User: The target is UPF0235 protein GW756_03580, a bacterial protein, and the binder is a nanobody. Residues are numbered straight along each chain, not by an antibody scheme.
Target sequence: MEFLASLKAQLKSKKDLKLKVKVTPSAPRSEIFDQLADGTLKVRLQAPPENGKANKALLKLLQKEFNAEAEIISGETSSKKQIRLDSREEP
Starting nanobody: QVQLQESGGGLVQAGGSLRLSCAASGSTISNYITGWYRQAPGKEREFVAGIARDGDTYYADSVKGRFTISRDNAKNTVYLQMNSLKPEDTAVYYCAVRPAPSRYGFPRRARRYGYWGQGTQVTVSS

Here is the predicted structure of the unmutated complex.
């Protein structure tokens, strides 16, 4: 997916990156599967929505995909979230 | 404004244990992400361990299985239990905190942290 390669290049250059995501929980597998016209990533998560399980699964997926630290900066209880990716860069 | 004081450092033989404390004042520690960092002479400060607001813990590969981070909200204190210490663990250990925008996530890069303790020396002899 070309949009992922572009985002990875931006993260490498800027060392951090804010993303908008729209999450669908309780899916058969966890994956980033599309990008909306406004840049929002569409994400499916295998995890159920309750008790932070979807949130933790989202962060695990993003950290693996981008090789970065991730945190939810808004939308903790919403399907639409803002995420900060932060480089793990060593000096 | 939050203030941090580390304690529990000292001299210990290889294979030994120490417990570091990071006592917070001026704010409630559970509203922060807390990390432990260390700096040996001639080296850059490196991440050791962290605890997110939701209680999830994070470790550098070099300490995983030997060190345990924990938080006691009643005492407003974060701990680092260090077991099976090695000479390469010798460093000044710092605790650091930042406010978290949500309960989920832990950025490990030190530049994300605005509040730091003064540090406590840990020396592990062979």
């Amino acid at each position: 997916m070309e949009f992922l390669a572009s985002l990875k290049a931006q993260l490498k250059s800027k060392k951090d990156l804010k993303l908008k995501v729209k999450v669908t929980p309780s899916a058969p597998r966890s994956e980033i599967f599309d990008q909306l016209a406004d840049g929002t990533l569409k994400v499916r998560l295998q995890a159920p929505p309750e008790n932070g399980k979807a949130n933790k699964a989202l962060l695990k997926l993003l950290q693996k995909e981008f090789n970065a630290e991730a945190e939810i900066i808004s939308g903790e209880t919403s399907s639409k979230k803002q995420i900060r990716l932060d480089s793990r860069e060593e000096p | 404004q939050v203030q941090l004081q580390e304690s529990g450092g000292g001299l210990v033989q290889a294979g030994g244990s120490l417990r570091l404390s990071c006592a917070a004042s001026g704010s409630t520690i559970s509203n922060y992400i807390t990390g432990w960092y260390r700096q040996a002479p001639g080296k850059e400060r490196e991440f050791v361990a962290g605890i997110a607001r939701d209680g999830d813990t994070y470790y550098a590969d070099s300490v995983k299985g030997r060190f345990t981070i924990s938080r006691d909200n009643a005492k407003n204190t974060v701990y680092l239990q260090m077991n099976s210490l090695k000479p390469e663990d010798t460093a000044v250990y710092y605790c650091a905190v930042r406010p978290a925008p949500s309960r989920y996530g832990f950025p490990r890069r030190a530049r994300r942290y605005g509040y730091w303790g003064q540090g406590t020396q840990v020396t592990v002899s062979s």
Everything said here about binding is inferred by computation; none of it has been observed in an experiment. Trial 1 is R111Y, made on the starting design. What does R111 do there, and what happens when it changes?

Expert: R111 sits in CDR3, the nanobody's third binding loop, and forms a salt bridge with the target's D16. The substitution is predicted to be strongly deleterious, so the starting design remains the parent. Y111 can't be placed with confidence, so its new contacts are unknown. The likely problem is charge: tyrosine is neutral and can't replace arginine's ionic pairing with D16.

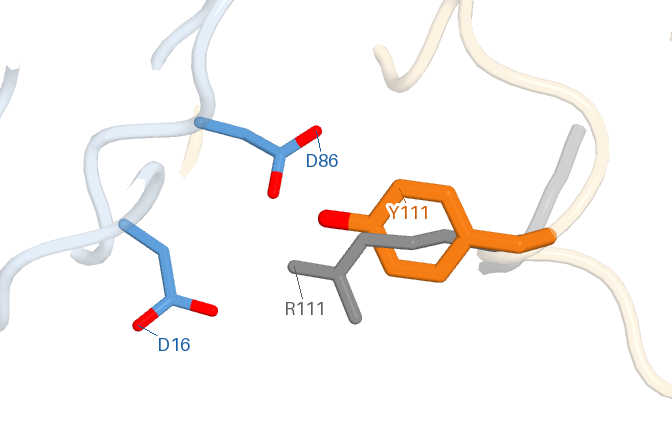
R111Y laid onto the earlier design's pose, with target residues D16 and D86 in blue, the old side chain in gray and the new one in orange. Throughout, dashed lines are the polar contacts of just the one model drawn; some don't hold up in repeat predictions, and the text doesn't count them.

User: Trial 2 is R103Y, on the same parent. What is R103 touching?

Expert: R103, also in CDR3, meets the target's E76 twice: its backbone makes a hydrogen bond, and its side chain a salt bridge. With tyrosine there, the design is expected to be a far weaker binder, and the parent stands. The model gives no reliable placement for Y103. Losing the positive charge opposite an acidic residue is a plausible reason.

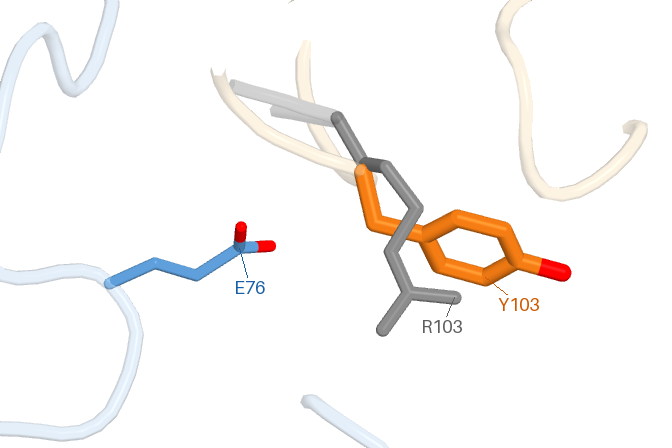
R103Y, shown with target residue E76.

User: Trial 3 puts a large side chain where there was none: G105F. What surrounds that glycine?

Expert: G105 lies in the middle of CDR3 and only lightly touches the target's L59, A70 and E71. G105F is predicted to be highly deleterious and isn't kept. The pose of F105 is uncertain, but size offers a simple explanation: the bulky ring may not fit where glycine sits close to the target.

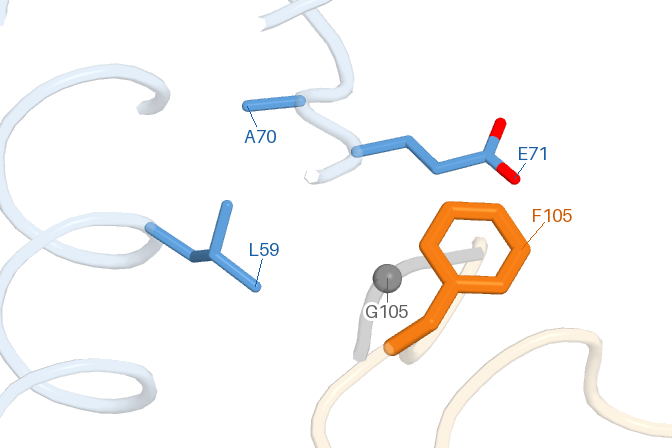
G105F, shown with target residues L59, A70 and E71.

User: Trial 4 combines three substitutions, D54Y/P101Y/P107R. What do the original residues contribute?

Expert: D54, in CDR2, has a salt bridge with the target's K56. In CDR3, P101 packs against E71 and I73, and P107 against E71. The triple variant is expected to be a much weaker binder, leaving the parent unchanged. None of the three new residues is placed confidently. D54Y removes a negative charge facing a lysine, which probably hurts, but the trial can't divide the blame among the three.

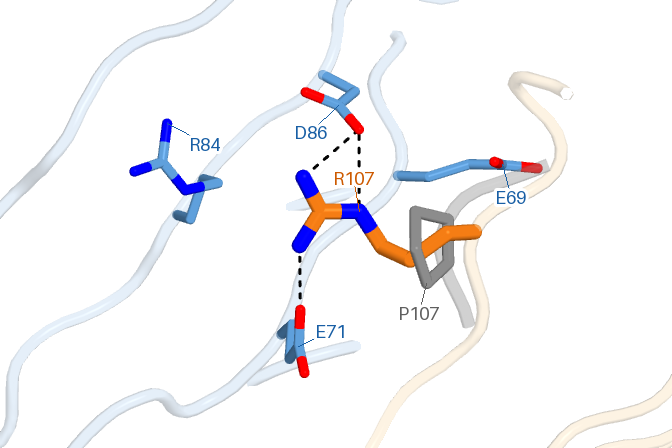
P107R from trial 4, shown with target residues E69, E71, R84 and D86.

User: Trial 5 revisits those positions with D54N/P101R/P107R. Asparagine is much closer to aspartate in size. How does this version fare?

Expert: The parent's contacts are the same: D54 pairs with K56, while P101 and P107 pack against the target. This combination, too, is predicted to be severely deleterious and is dropped, again without a dependable pose. Asparagine resembles aspartate in shape but lacks its charge, so the pairing with K56 would be lost. The new arginines might look suited to nearby acidic residues, yet neither trial containing P107R shows a gain, and neither tests it alone.

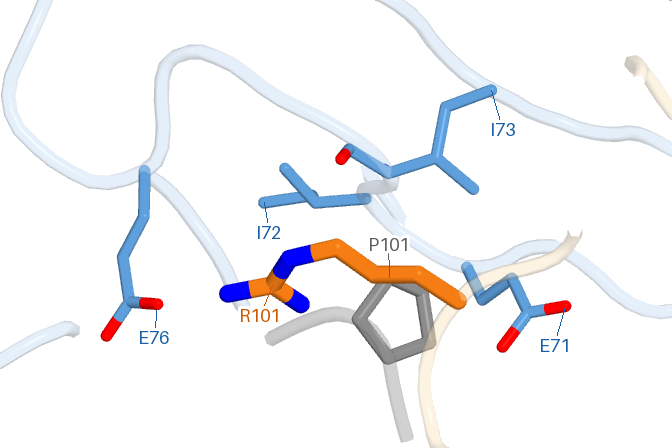
P101R from trial 5, laid onto the earlier design's pose, with target residues E71, I72, I73 and E76.

User: Trial 6 keeps the charge but changes the side chain: R112K. What is at stake?

Expert: R112, near the end of CDR3, packs against the target's D16 and D86 and forms salt bridges with both, although the target's like-charged R84 is close by. The substitution is predicted to be neutral, so it isn't carried forward. K112 keeps its packing and salt bridge with D86 but loses D16, and nearby R108 no longer packs on E69. Keeping the positive charge may be what preserves the predicted binding.

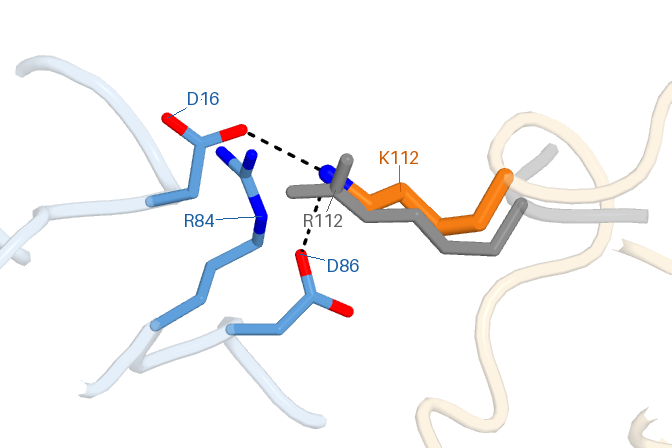
R112K, shown with target residues D16, R84 and D86.

User: Trial 7 returns to the glycine with a smaller side chain, G105V. Is valine easier to accommodate?

Expert: The parent's G105 still makes only light contact with L59, A70 and E71. Even so, G105V is expected to be a far weaker binder, and the parent is retained. V105 has no trustworthy pose. As valine is much smaller than phenylalanine, the result suggests that room for any side chain is scarce here.

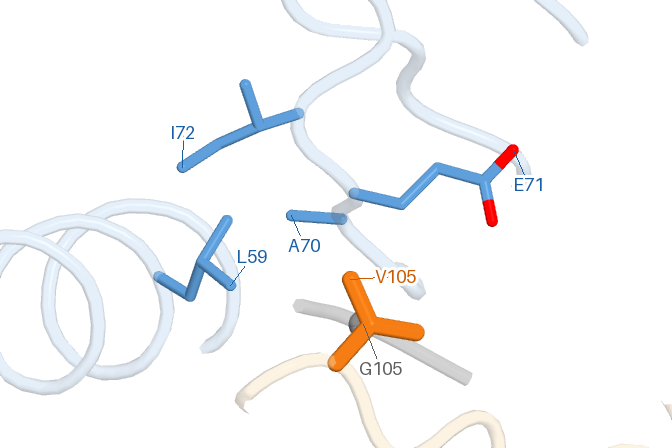
G105V, shown with target residues L59, A70, E71 and I72.

User: Trial 8 is A110V, a modest enlargement. Does A110 touch the target at all?

Expert: Not steadily; this CDR3 alanine has no lasting contact with it. The substitution is predicted to be beneficial, and the A110V design becomes the parent. V110 just grazes the target's E90, and in CDR2 the binder's D56 now packs against K56. Those are small changes, and they don't fully explain the gain.

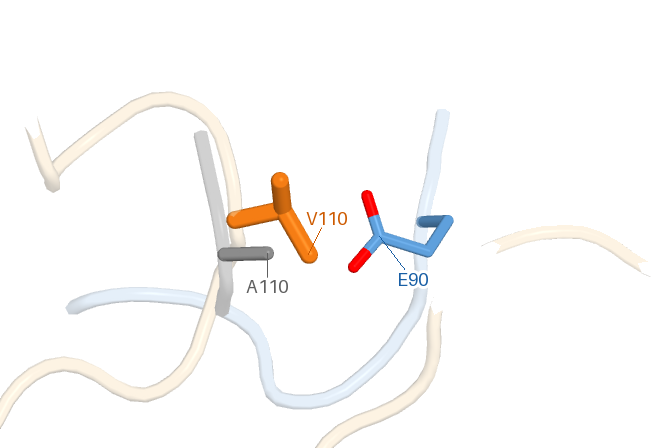
A110V, shown with target residue E90.

User: On that new parent, trial 9 is S102T. The hydroxyl stays and a methyl group is added. What does S102 do?

Expert: Its side chain hydrogen-bonds to the backbone of the target's I72, and it packs against I72 and E76. S102T is expected to be a stronger binder and is carried forward. T102 keeps the hydrogen bond and also reaches I73, though the backbone hydrogen bond from R103 to E76 disappears. The extra methyl probably helps by adding nonpolar contact without giving up the hydroxyl.

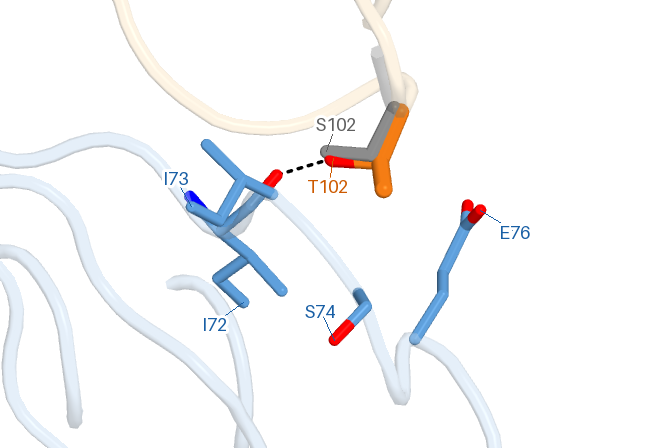
S102T, shown with target residues I72, I73, S74 and E76.

User: Trial 10, on the parent that now has V110 and T102, is R108F. What would phenylalanine replace?

Expert: In CDR3, R108 forms a salt bridge with the target's E69 and packs against E69 and R88, the latter carrying the same charge. Replacing it is predicted to be strongly deleterious, so the parent keeps its arginine. No firm pose emerges for F108. Phenylalanine escapes the repulsion from R88 but can't pair with E69, and the second effect seems to matter more.

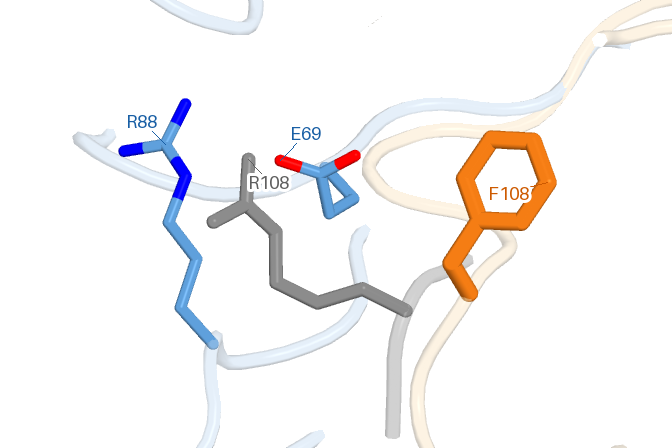
R108F laid onto the earlier design's pose, with target residues E69 and R88.

User: Trial 11 is R109N, which is polar but uncharged. How busy is R109?

Expert: Very. Its side chain hydrogen-bonds to the backbone of the target's K15 and S87, packs against K15, S87 and E89, and forms salt bridges with D16 and D86. R109N is expected to be a far weaker binder and is set aside. N109 makes only slight contact with E69, S87 and E89. P101 gains packing on E71, but P107 loses D86 and R108 loses R88. The shorter, neutral side chain probably can't cover what arginine did.

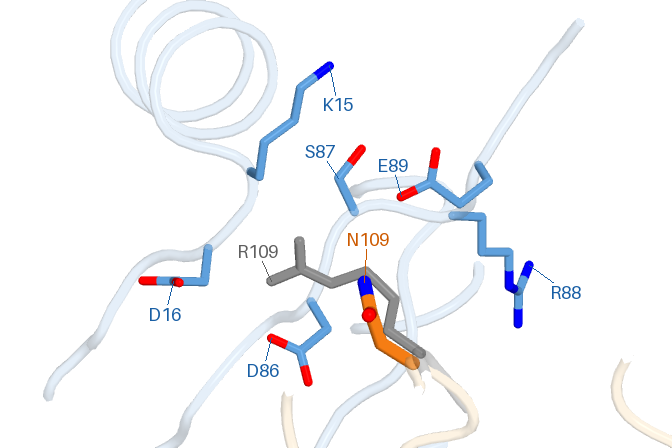
R109N, shown with target residues K15, D16, D86, S87, R88 and E89.

User: Trial 12 is another triple, I33V/R103K/P107F. What are the starting contacts?

Expert: I33, in CDR1, brushes the target's E71. R103 has its salt bridge with E76, and P107 packs against E71 and D86. Together the substitutions are predicted to be beneficial, and all three join the parent. V33 touches E71 as lightly as before, and K103 has only a faint contact with E76. F107, however, packs across E69, A70, E71, R84 and D86. Elsewhere, R98 is no longer close to like-charged R84, while R109 loses its packing on K15 and its salt bridge with D16. The broad surface of F107 is a likely contributor, but no trial isolates it.

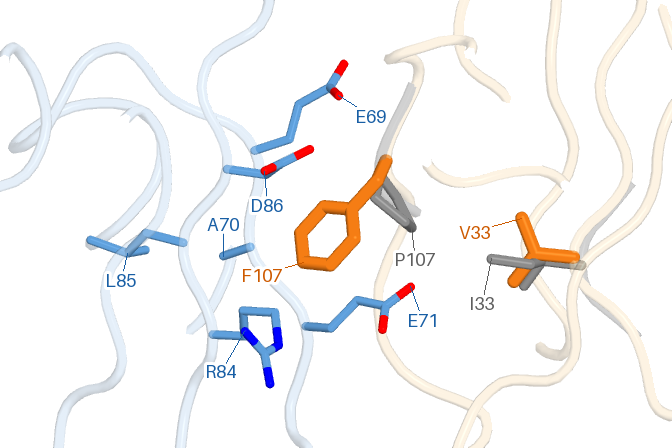
P107F and I33V from trial 12, shown with target residues E69, A70, E71, R84, L85 and D86.

User: Trial 13 is T102S/F107P/V110A, which restores the starting residues at three positions. What is being swapped out?

Expert: T102 bonds to the backbone of I72 and packs against I72, I73 and E76. F107 has its wide contact, and V110 makes a backbone hydrogen bond to E90. The triple reversal is expected to be a far weaker binder, so the parent is unchanged. S102 keeps its hydrogen bond but loses I73, P107 packs only on E71, and A110 retains the bond to E90. R108 also loses a backbone hydrogen bond to E69. Less nonpolar contact is the probable cause, though the three effects can't be separated.

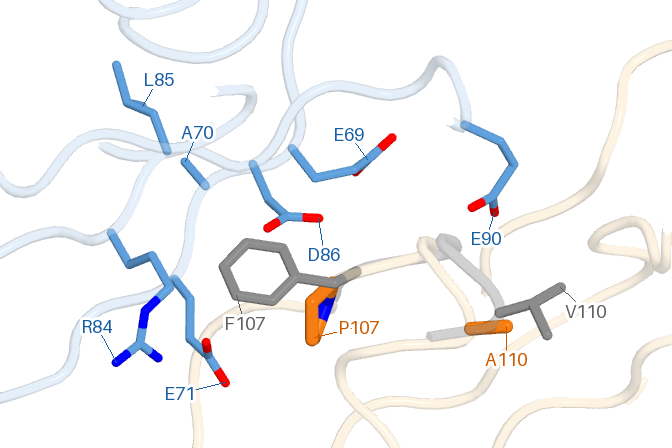
F107P and V110A from trial 13, shown with target residues E69, A70, E71, R84, L85, D86 and E90.

User: Trial 14 is R98H. Can histidine do R98's job?

Expert: R98, at the start of CDR3, forms a salt bridge with the target's E71. R98H is predicted to be markedly deleterious, and R98 stays. H98 has no steady contact with the target. P101 gains packing on E71, but R108 moves off R88 and R109 off S87. Histidine is shorter and mostly uncharged at neutral pH, which fits the loss of the salt bridge.

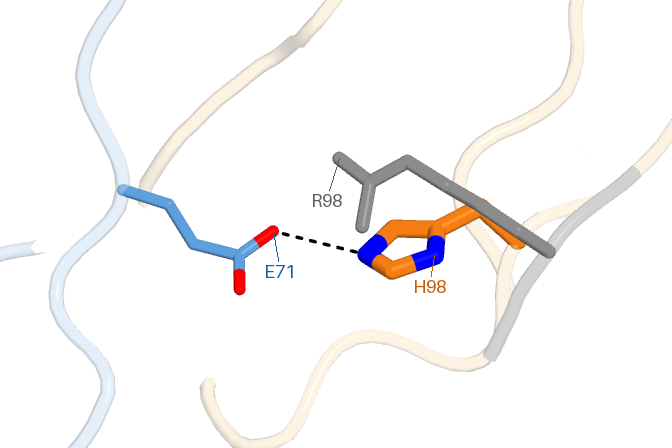
R98H, shown with target residue E71.

User: Trial 15 tries a greasy residue at the same place, R98I. Does that change the picture?

Expert: The contact at risk is the same salt bridge with E71. R98I is also expected to be a much weaker binder and isn't adopted. I98 can't be positioned reliably, but isoleucine has no charge with which to answer E71. Along with the histidine result, this points to a need for arginine's charge.

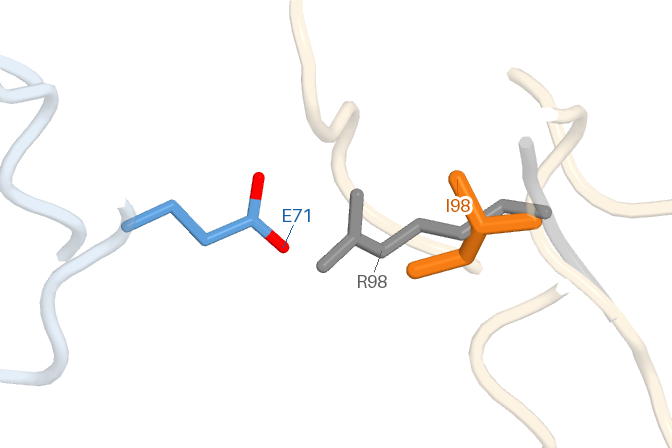
R98I laid onto the earlier design's pose, with target residue E71.

User: Trial 16 is Y104N/G105N/R108Y, three neighbors or near neighbors in CDR3. What do they hold?

Expert: Y104 packs against the target's G52, N55, K56, I72 and E76, and pairs backbone to backbone with I72. G105 lies lightly against L59, A70 and E71. R108 has a backbone hydrogen bond and a salt bridge with E69. The combination is predicted to be profoundly deleterious, and the parent survives intact. With no confident placement for the new residues, the inference rests on what is removed: a large aromatic surface and a positive charge. Their separate shares are unknown.

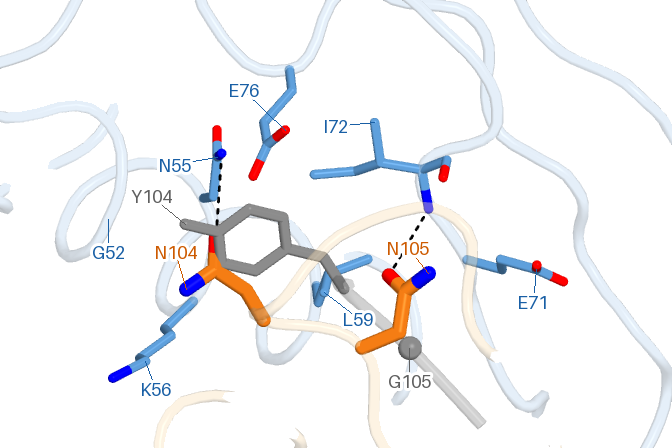
Y104N and G105N from trial 16, shown with target residues G52, N55, K56, L59, E71, I72 and E76.

User: Trial 17 is T102M/G105L/R112A. What does the parent have at those positions?

Expert: T102 has its hydrogen bond to I72's backbone and its packing, G105 its light contacts, and R112 its salt bridges with D16 and D86. This variant is expected to be a far weaker binder and is rejected, with its pose unresolved. Methionine lacks the hydroxyl, leucine adds bulk at the glycine, and alanine removes a charge. Any of these could hurt, and the trial doesn't rank them.

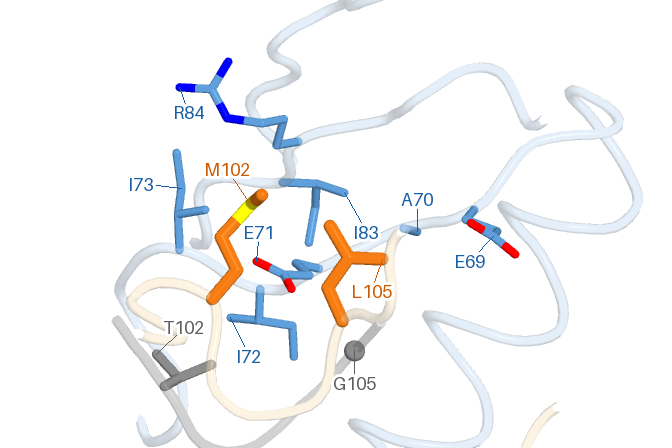
T102M and G105L from trial 17, laid onto the earlier design's pose, with target residues E69, A70, E71, I72, I73, I83 and R84.

User: Which design comes out best overall?

Expert: The parent left by trial 12, which carries I33V/S102T/R103K/P107F/A110V. It is predicted to be a far stronger binder than the starting design, and its modelled interface is confident. Whether it really binds is unknown.
Final nanobody: QVQLQESGGGLVQAGGSLRLSCAASGSTISNYVTGWYRQAPGKEREFVAGIARDGDTYYADSVKGRFTISRDNAKNTVYLQMNSLKPEDTAVYYCAVRPAPTKYGFFRRVRRYGYWGQGTQVTVSS

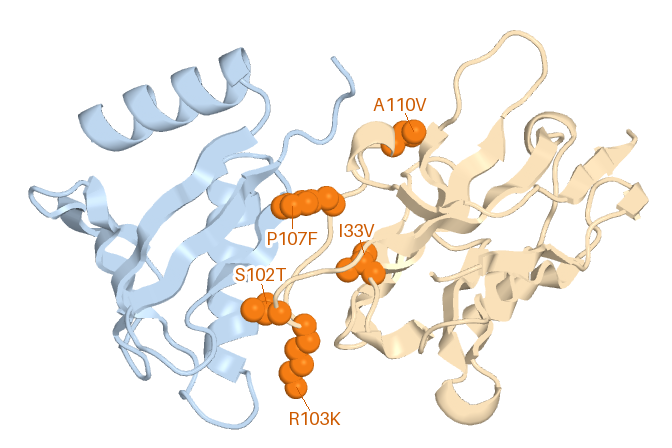
The whole final complex, with the target in pale blue, the binder in pale orange and the side chains that differ from the start as orange spheres.

User: What, then, does this target want from a binder?

Expert: The predictions favor a CDR3 rich in positive charge, because the target offers many acidic residues. Arginine is favored at 98 for E71, at 108 for E69, and at 109 for D86 and the backbone nearby. Neutral replacements tested alone at 98, 108, 109 and 111 are all predicted to be strongly deleterious. At 112, lysine does about as well as arginine. At 103, tyrosine fares badly, while lysine is tolerated within a successful combination.

Between the charges, threonine suits 102, where it combines a hydrogen bond with nonpolar contact, and valine is favored at 110 for reasons the contacts leave partly open. Phenylalanine at 107 offers broad packing, but its benefit is known only in combination. Y104 appears valuable for the same kind of contact, though it was changed only alongside other residues. Position 105 is best left as glycine: phenylalanine and valine each fail alone, and asparagine and leucine fail in combinations.

In CDR2, D54 and D56 face K56, so negative charge makes sense there. D54 was replaced only in combinations, and D56 never was. The main things to avoid are neutralizing the arginines that pair with acidic residues and adding a side chain at 105.